Q: The target is the GH11 domain of Penicillium oxalicum endo-1,4-beta-xylanase B: AITSSQTGTNNGYYYSFWTNGAGSVSYSNGAAGQFSVNWANQGGGDFTCGKGWNPGKAQDISFSGTFTPNGNAYLSIYGWTTGPLVEYYILENFGSYNPGNGMTHVGTLTSDGSDYDIYKHTQVNQPSIVGTSTFDQYWSIRKNKRSSGTVTTANHFSAWASHGMNLGSHNYQILSVEGYQSSGSASMTVS

The starting minibinder is: EVRLTEEQRAAFKAKMAEAPDRNARGDALMELMAEAGYDPEKVTVDEMLALLRANGLERYEAMILGQR

Here is the predicted structure of the unmutated complex.
Amino acid sequence: AITSSQTGTNNGYYYSFWTNGAGSVSYSNGAAGQFSVNWANQGGGDFTCGKGWNPGKAQDISFSGTFTPNGNAYLSIYGWTTGPLVEYYILENFGSYNPGNGMTHVGTLTSDGSDYDIYKHTQVNQPSIVGTSTFDQYWSIRKNKRSSGTVTTANHFSAWASHGMNLGSHNYQILSVEGYQSSGSASMTVS
Amino acid sequence: EVRLTEEQRAAFKAKMAEAPDRNARGDALMELMAEAGYDPEKVTVDEMLALLRANGLERYEAMILGQR
């Protein structure tokens, strides 16, 4: 089990584990595209983790598993681009807090059996894949939450672009579990 | 060197404790920069760090330093 931030390759998949160190988070790489995480974070504990690709691309991403948060957590296709620097989320499931509540709603799309709400938010001088930077976040938030399925990422990227929310060159793209000031467990497989 | 009032520092700490997610924490930090007289869209990392250090808020530097 891994308890401090790192990235690497496991069974041919890129993986990323990040934690701010406030709390208790344990990440494990499993067979093929499987990973698991257990966390008990209080007092501002935050982490992200998962498996996927570096670089990402417009591709169909399948996932399955169990996502059992107690509190605030996200299950998403999560990625970054450069030129422009963008952090993006295709949020498939979440715990007690819908992050759209704090963001600018820009539209909707229907994909993979559900409507999604589209949001944009600007991070100013925040950590990124290239250090502290200012960048936009693009979000799709699925209305019919699920813990398994296939994400047709091209649909989201195209919908974002139709609102002037363009991606740059892809950096990593993972099936991600993120938790903030919460507890829980997840066991997920991406392909 | 920019100095915040005790009320501004206390309000910031309260917003940080109550923030529902990482984005809200970042937004609270940018509100603090605006209260200190900076344009949130133009403030530099060095200016933000200097403000935090001058006002006893060094524990929050980790919010803006680092790499994902």
């Amino acid at each position: 089990a891994i308890t401090s931030s790192q990235t690497g390759t496991n069974n041919g998949y890129y993986y990323s584990f990040w934690t701010n160190g406030a709390g208790s988070v344990s990440y494990s790489n499993g067979a093929a595209g499987q990973f698991s995480v257990n966390w008990a974070n209080q007092g501002g504990g935050d982490f992200t983790c998962g498996k996927g690709w570096n670089p990402g691309k417009a591709q169909d991403i399948s996932f399955s598993g169990t996502f059992t948060p107690n509190g605030n957590a996200y299950l998403s296709i999560y990625g970054w681009t450069t030129g422009p620097l963008v952090e993006y989320y295709i949020l498939e499931n979440f715990g007690s807090y819908n992050p759209g509540n704090g963001m600018t709603h820009v539209g909707t799309l229907t994909s993979d059996g559900s409507d999604y709400d589209i949001y944009k938010h600007t991070q100013v001088n925040q950590p990124s894949i290239v250090g502290t930077s200012t960048f936009d976040q693009y979000w799709s938030i699925r209305k019919n939450k699920r813990s398994s399925g296939t994400v047709t990422t091209a649909n989201h990227f195209s919908a974002w672009a139709s609102h002037g929310m363009n991606l740059g060159s892809h950096n990593y793209q993972i099936l991600s579990v993120e938790g903030y000031q919460s507890s829980g467990s997840a066991s997920m497989t991406v392909s | 060197e920019v100095r915040l009032t005790e009320e501004q520092r206390a309000a910031f700490k309260a917003k940080m404790a109550e923030a529902p997610d990482r984005n809200a924490r970042g937004d609270a930090l940018m509100e603090l920069m605006a209260e200190a007289g900076y344009d949130p869209e133009k403030v530099t990392v060095d200016e933000m760090l200097a403000l935090l250090r001058a006002n006893g808020l060094e524990r929050y530097e980790a919010m803006i330093l680092g790499q994902r």

What is the site like?

A: It is a cleft lined with aromatic and acidic residues, bordered by a loop around target Ile129. All structures here are modelled, and every effect on binding is computed from them rather than measured.

Q: What happens with methionine 16 to phenylalanine and leucine 65 to tyrosine in the binder?

A: Predicted affinity is about unchanged, so the parent sequence stays. Neither residue at 16 touches the target steadily, and either residue at 65 only grazes target Pro127 and Thr132.

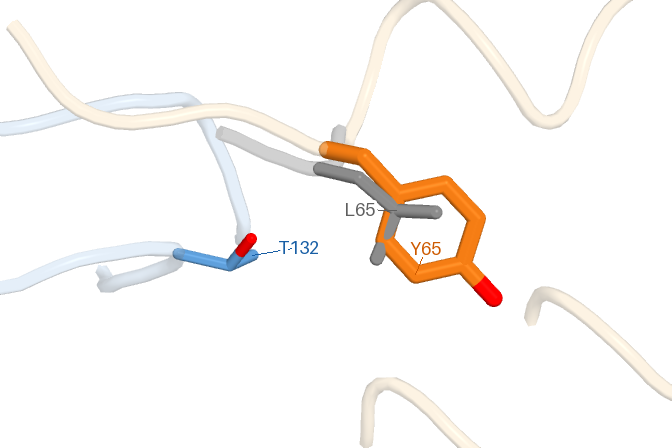
Leucine 65 (old side chain, gray) to tyrosine (new, orange), beside target Thr132 (blue). Throughout, dashed lines are the polar contacts of just the one model drawn; the discussion ignores those that don't recur across predictions.

Q: And methionine 30 to tyrosine with arginine 68 to tyrosine?

A: This variant comes out slightly ahead in the prediction and becomes the parent sequence. Tyr30 rests against target Val124, as methionine did. Tyr68 still lies against target Trp18 and Trp80, trading hydrogen bonds to Tyr78 and Tyr172 for contact with Ile129. Either edit could be responsible.

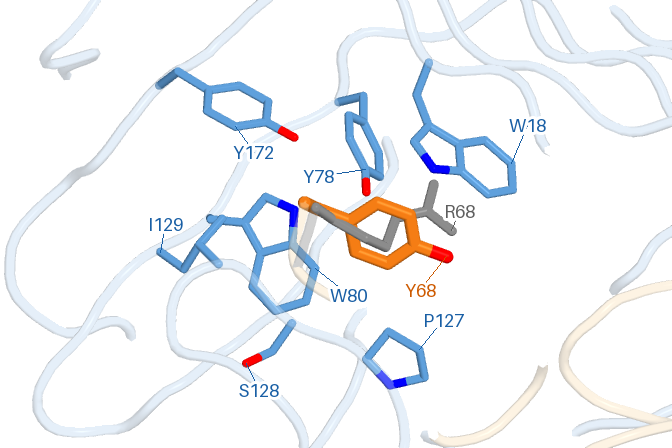
Arginine 68 to tyrosine, among target Trp18, Tyr78, Trp80 and Ile129.

Q: What about arginine 25 to tyrosine with isoleucine 64 to tyrosine?

A: Predicted affinity decreases sharply. Position 25 loses its salt bridge to target Asp46 and hydrogen bond to Tyr180. Tyr64 bonds to target Asn125 and Gln126 instead of Thr132, and binder Arg22 loses target Glu178. The rings may be shifting the whole binder.

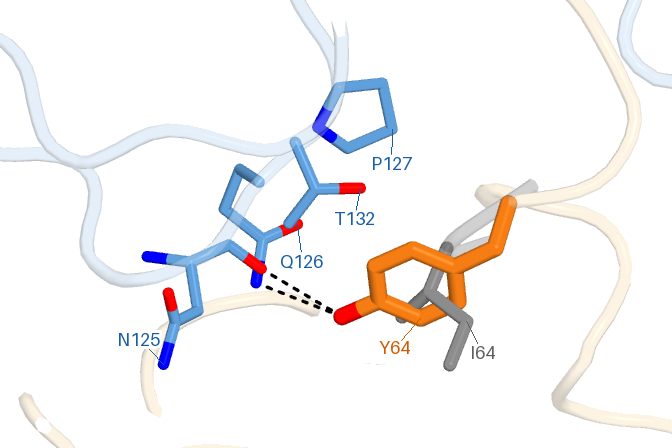
Isoleucine 64 to tyrosine near target Asn125, Gln126 and Thr132, with the old binder overlaid on the new pose.

Q: Asparagine 23 to glutamine and methionine 48 to asparagine?

A: The pair is predicted to diminish binding. Gln23 keeps the hydrogen bond to target Gln137 but loses the one to Gln123, perhaps because it is too long. Asn48, like methionine, touches target Asn125.

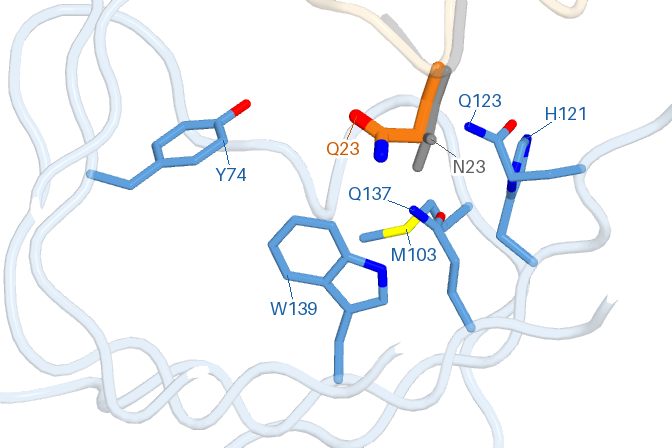
Asparagine 23 to glutamine, with target His121, Gln123 and Gln137.

Q: How do glutamine 67 to arginine and tyrosine 68 to arginine fare?

A: They come out about level in the prediction and are not kept. Arg67 adds hydrogen bonds to target Trp18 and the Val130 backbone, while Arg68 regains target Tyr78 and Tyr172 and forms a salt bridge with Glu87. Binder Arg25 loses its hydrogen bond to target Tyr180, possibly offsetting this.

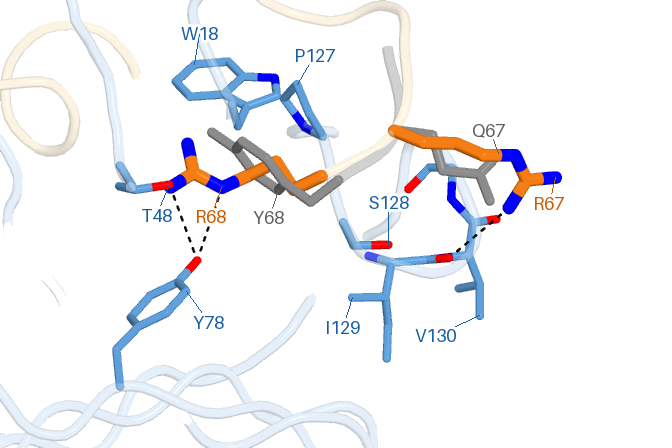
Glutamine 67 and tyrosine 68 to arginine, near target Trp18, Tyr78 and Val130.

Q: Suppose valine 45 to threonine joins those same two edits?

A: Predicted affinity again holds steady, and the parent sequence stands. The arginines make broadly similar contacts. Thr45 hydrogen-bonds to target Asn125 where valine packed against it, apparently an even exchange.

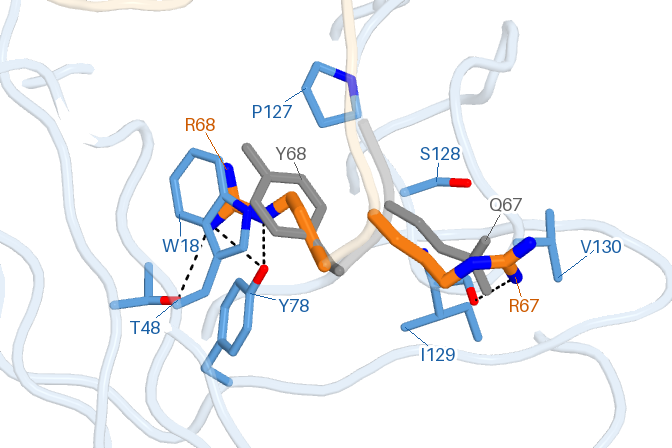
Glutamine 67 and tyrosine 68 to arginine, near target Thr48, Tyr78 and Ile129.

Q: And only valine 45 to threonine and glutamine 67 to arginine?

A: This variant is predicted to bind more weakly. Thr45 again bonds to target Asn125, but Arg67 loses glutamine's hydrogen bond to the target Ile129 backbone. Only position 68 differs from the previous variant, suggesting that Arg67 sits better beside arginine than tyrosine.

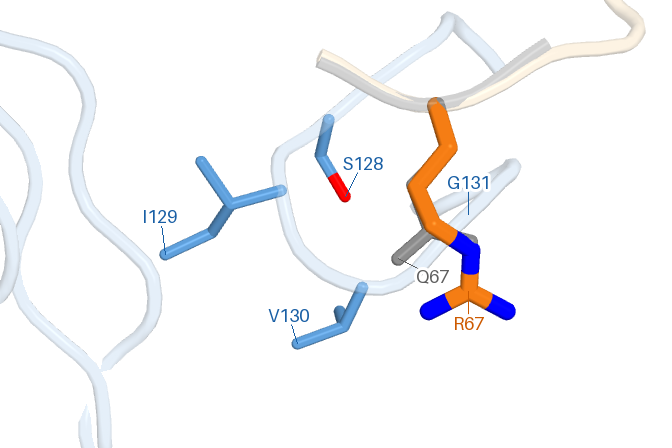
Glutamine 67 to arginine, along target Ser128 to Gly131.

Q: What of alanine 19 to isoleucine, tyrosine 30 to methionine and methionine 63 to isoleucine?

A: The variant is slightly inferior by the score. Ile19 loses alanine's faint contact with target Tyr180 and Gln181, Met30 only brushes target Val124, and position 63 stays peripheral. Binder Arg25 also leaves target Tyr180. No single edit can be blamed.

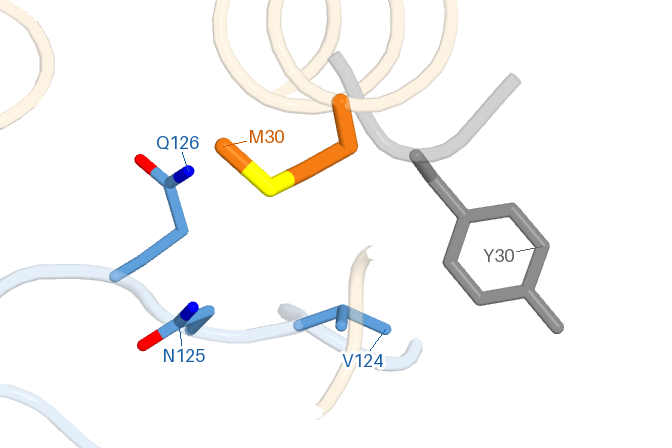
Tyrosine 30 to methionine, beside target Val124, Asn125 and Gln126.

Q: Glycine 26 to glutamine with methionine 48 to leucine?

A: That comes out far behind in the prediction. Gln26 presses against target Gln123 and Gln126, which glycine scarcely reached, while Leu48 largely loses target Asn125. Crowding at 26, lost packing at 48, or both could explain it.

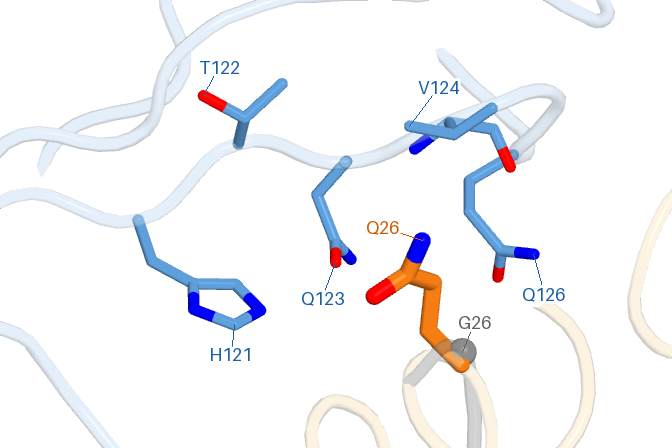
Glycine 26 to glutamine, facing target Gln123 and Gln126.

Q: How about asparagine 23 to serine, methionine 63 to glutamate and tyrosine 68 to arginine?

A: Predicted affinity decreases. Ser23 loses packing against target His121, Glu63 gains a backbone hydrogen bond to target Gln126, and Arg68 here misses target Trp18. Since other variants tolerate Arg68, the edits at 23 and 63 are likelier causes.

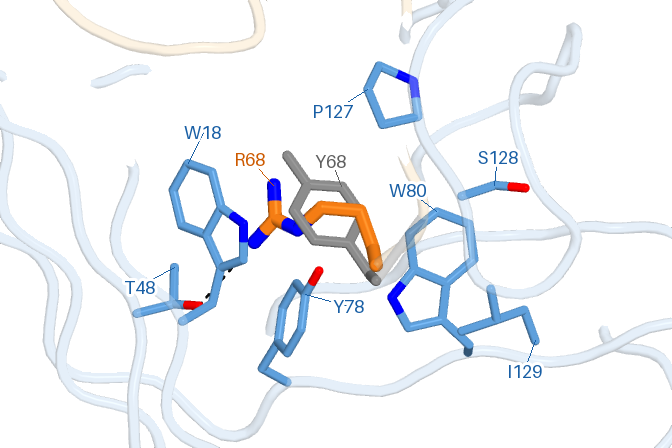
Tyrosine 68 to arginine, among target Trp18, Thr48 and Trp80.

Q: And alanine 36 to glutamine, glutamine 67 to arginine and tyrosine 68 to arginine?

A: This variant is predicted to bind more tightly and becomes the parent sequence. Arg67 bonds to the backbone of target Ile129 and Val130, and Arg68 reaches target Tyr78 and Glu87. The arginine pair alone was neutral, which points to Gln36, yet neither it nor alanine touches the target steadily. The contacts leave its benefit unexplained.

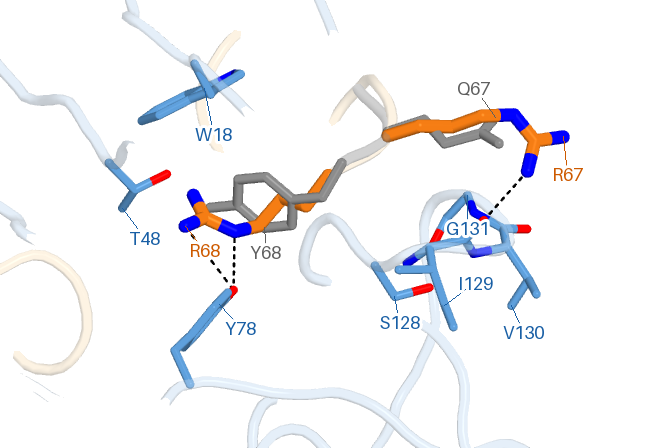
Glutamine 67 and tyrosine 68 to arginine, with target Tyr78, Ile129 and Val130.

Q: What follows from tyrosine 30 to leucine and alanine 50 to glutamate?

A: Together they are predicted to boost binding, and both enter the parent sequence. Leu30 keeps the contact with target Val124, so a ring seems unnecessary. Position 50 has no stable target contact before or after. The source of the gain is unclear.

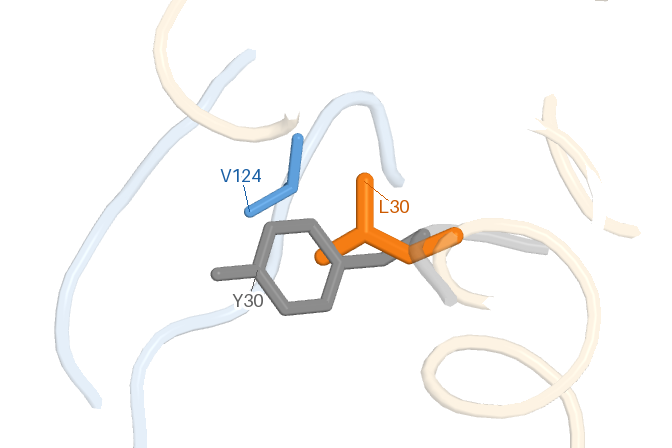
Tyrosine 30 to leucine, beside target Val124.

Q: Glycine 26 to lysine with valine 43 to asparagine?

A: The variant is far inferior by the score. Lys26 adds hydrogen bonds to target His121, Thr122 and Gln123, but binder Asp27 loses target His121, and binder Arg22 loses target Glu178. Asn43 drops the backbone bond to target Asn125. A long side chain at 26 may push the helix out of place, though neither edit is isolated.

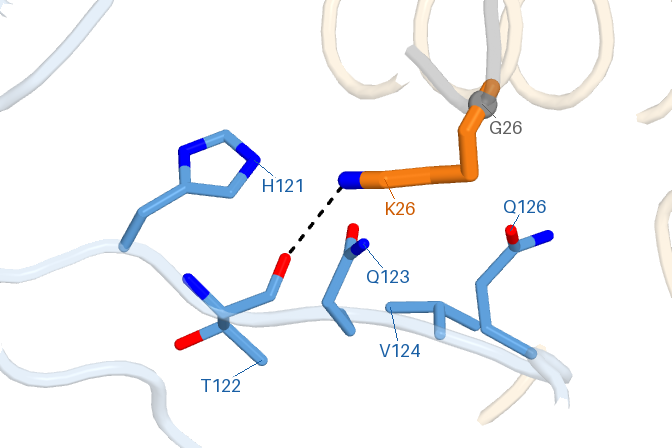
Glycine 26 to lysine, facing target His121, Thr122 and Gln123.

Q: And proline 20 to tyrosine with valine 45 to threonine?

A: It comes out behind in the prediction. Tyr20 keeps proline's contacts with target Asn72 and Tyr97, and Thr45 bonds to target Asn125, but binder Arg22 loses its salt bridge to target Asp46. Thr45 was neutral beside the arginine pair earlier, so losing proline's rigidity may be the cost.

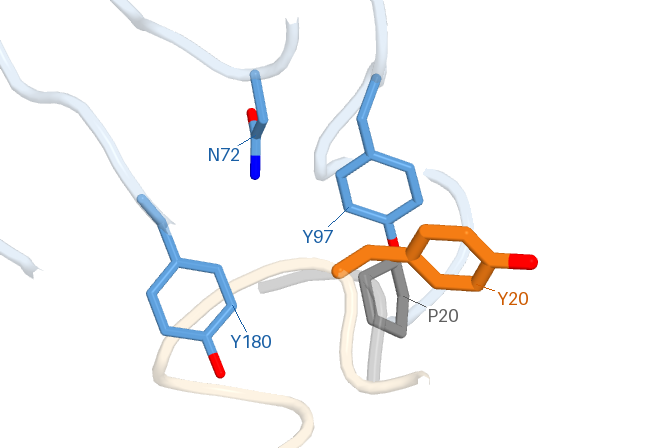
Proline 20 to tyrosine, near target Asn72, Tyr97 and Tyr180.

Q: Which design is best overall?

A: The variant carrying Leu30, Gln36, Glu50 and Arg67, with Arg68 restored, is predicted to bind far more tightly than the start: EVRLTEEQRAAFKAKMAEAPDRNARGDALLELMAEQGYDPEKVTVDEMLELLRANGLERYEAMILGRR

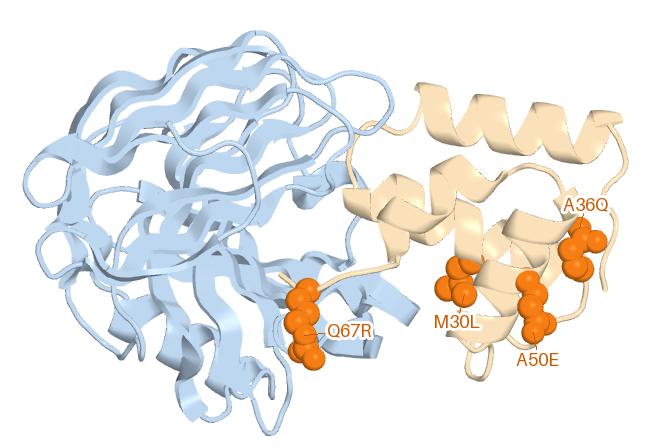
The final complex, with the target pale blue, the binder pale orange and side chains that differ from the start as orange spheres.

Q: What does this target want from a binder?

A: The predictions favor positive charge in the cleft. Binder Arg22 pairs with target Asp46, Glu87 and Glu178, while binder Arg68 shares the first two acids and lies against the target's tryptophans. Arg67, when beside Arg68, bonds to the target's loop backbone, and binder Arg25 covers target Tyr180.

Short polar side chains at binder Asp21, Asn23 and Asp27 supply hydrogen bonds, as does the backbone at 43 and 64. Nonpolar Pro20, Leu30, Val45 and Met48 supply packing.

The predictions disfavor bulk at Gly26, tyrosine at 20, 25 or 64, and replacing Asn23 or Met48, although each warning rests on combined edits. They favor preserving the existing polar network over simply adding contacts.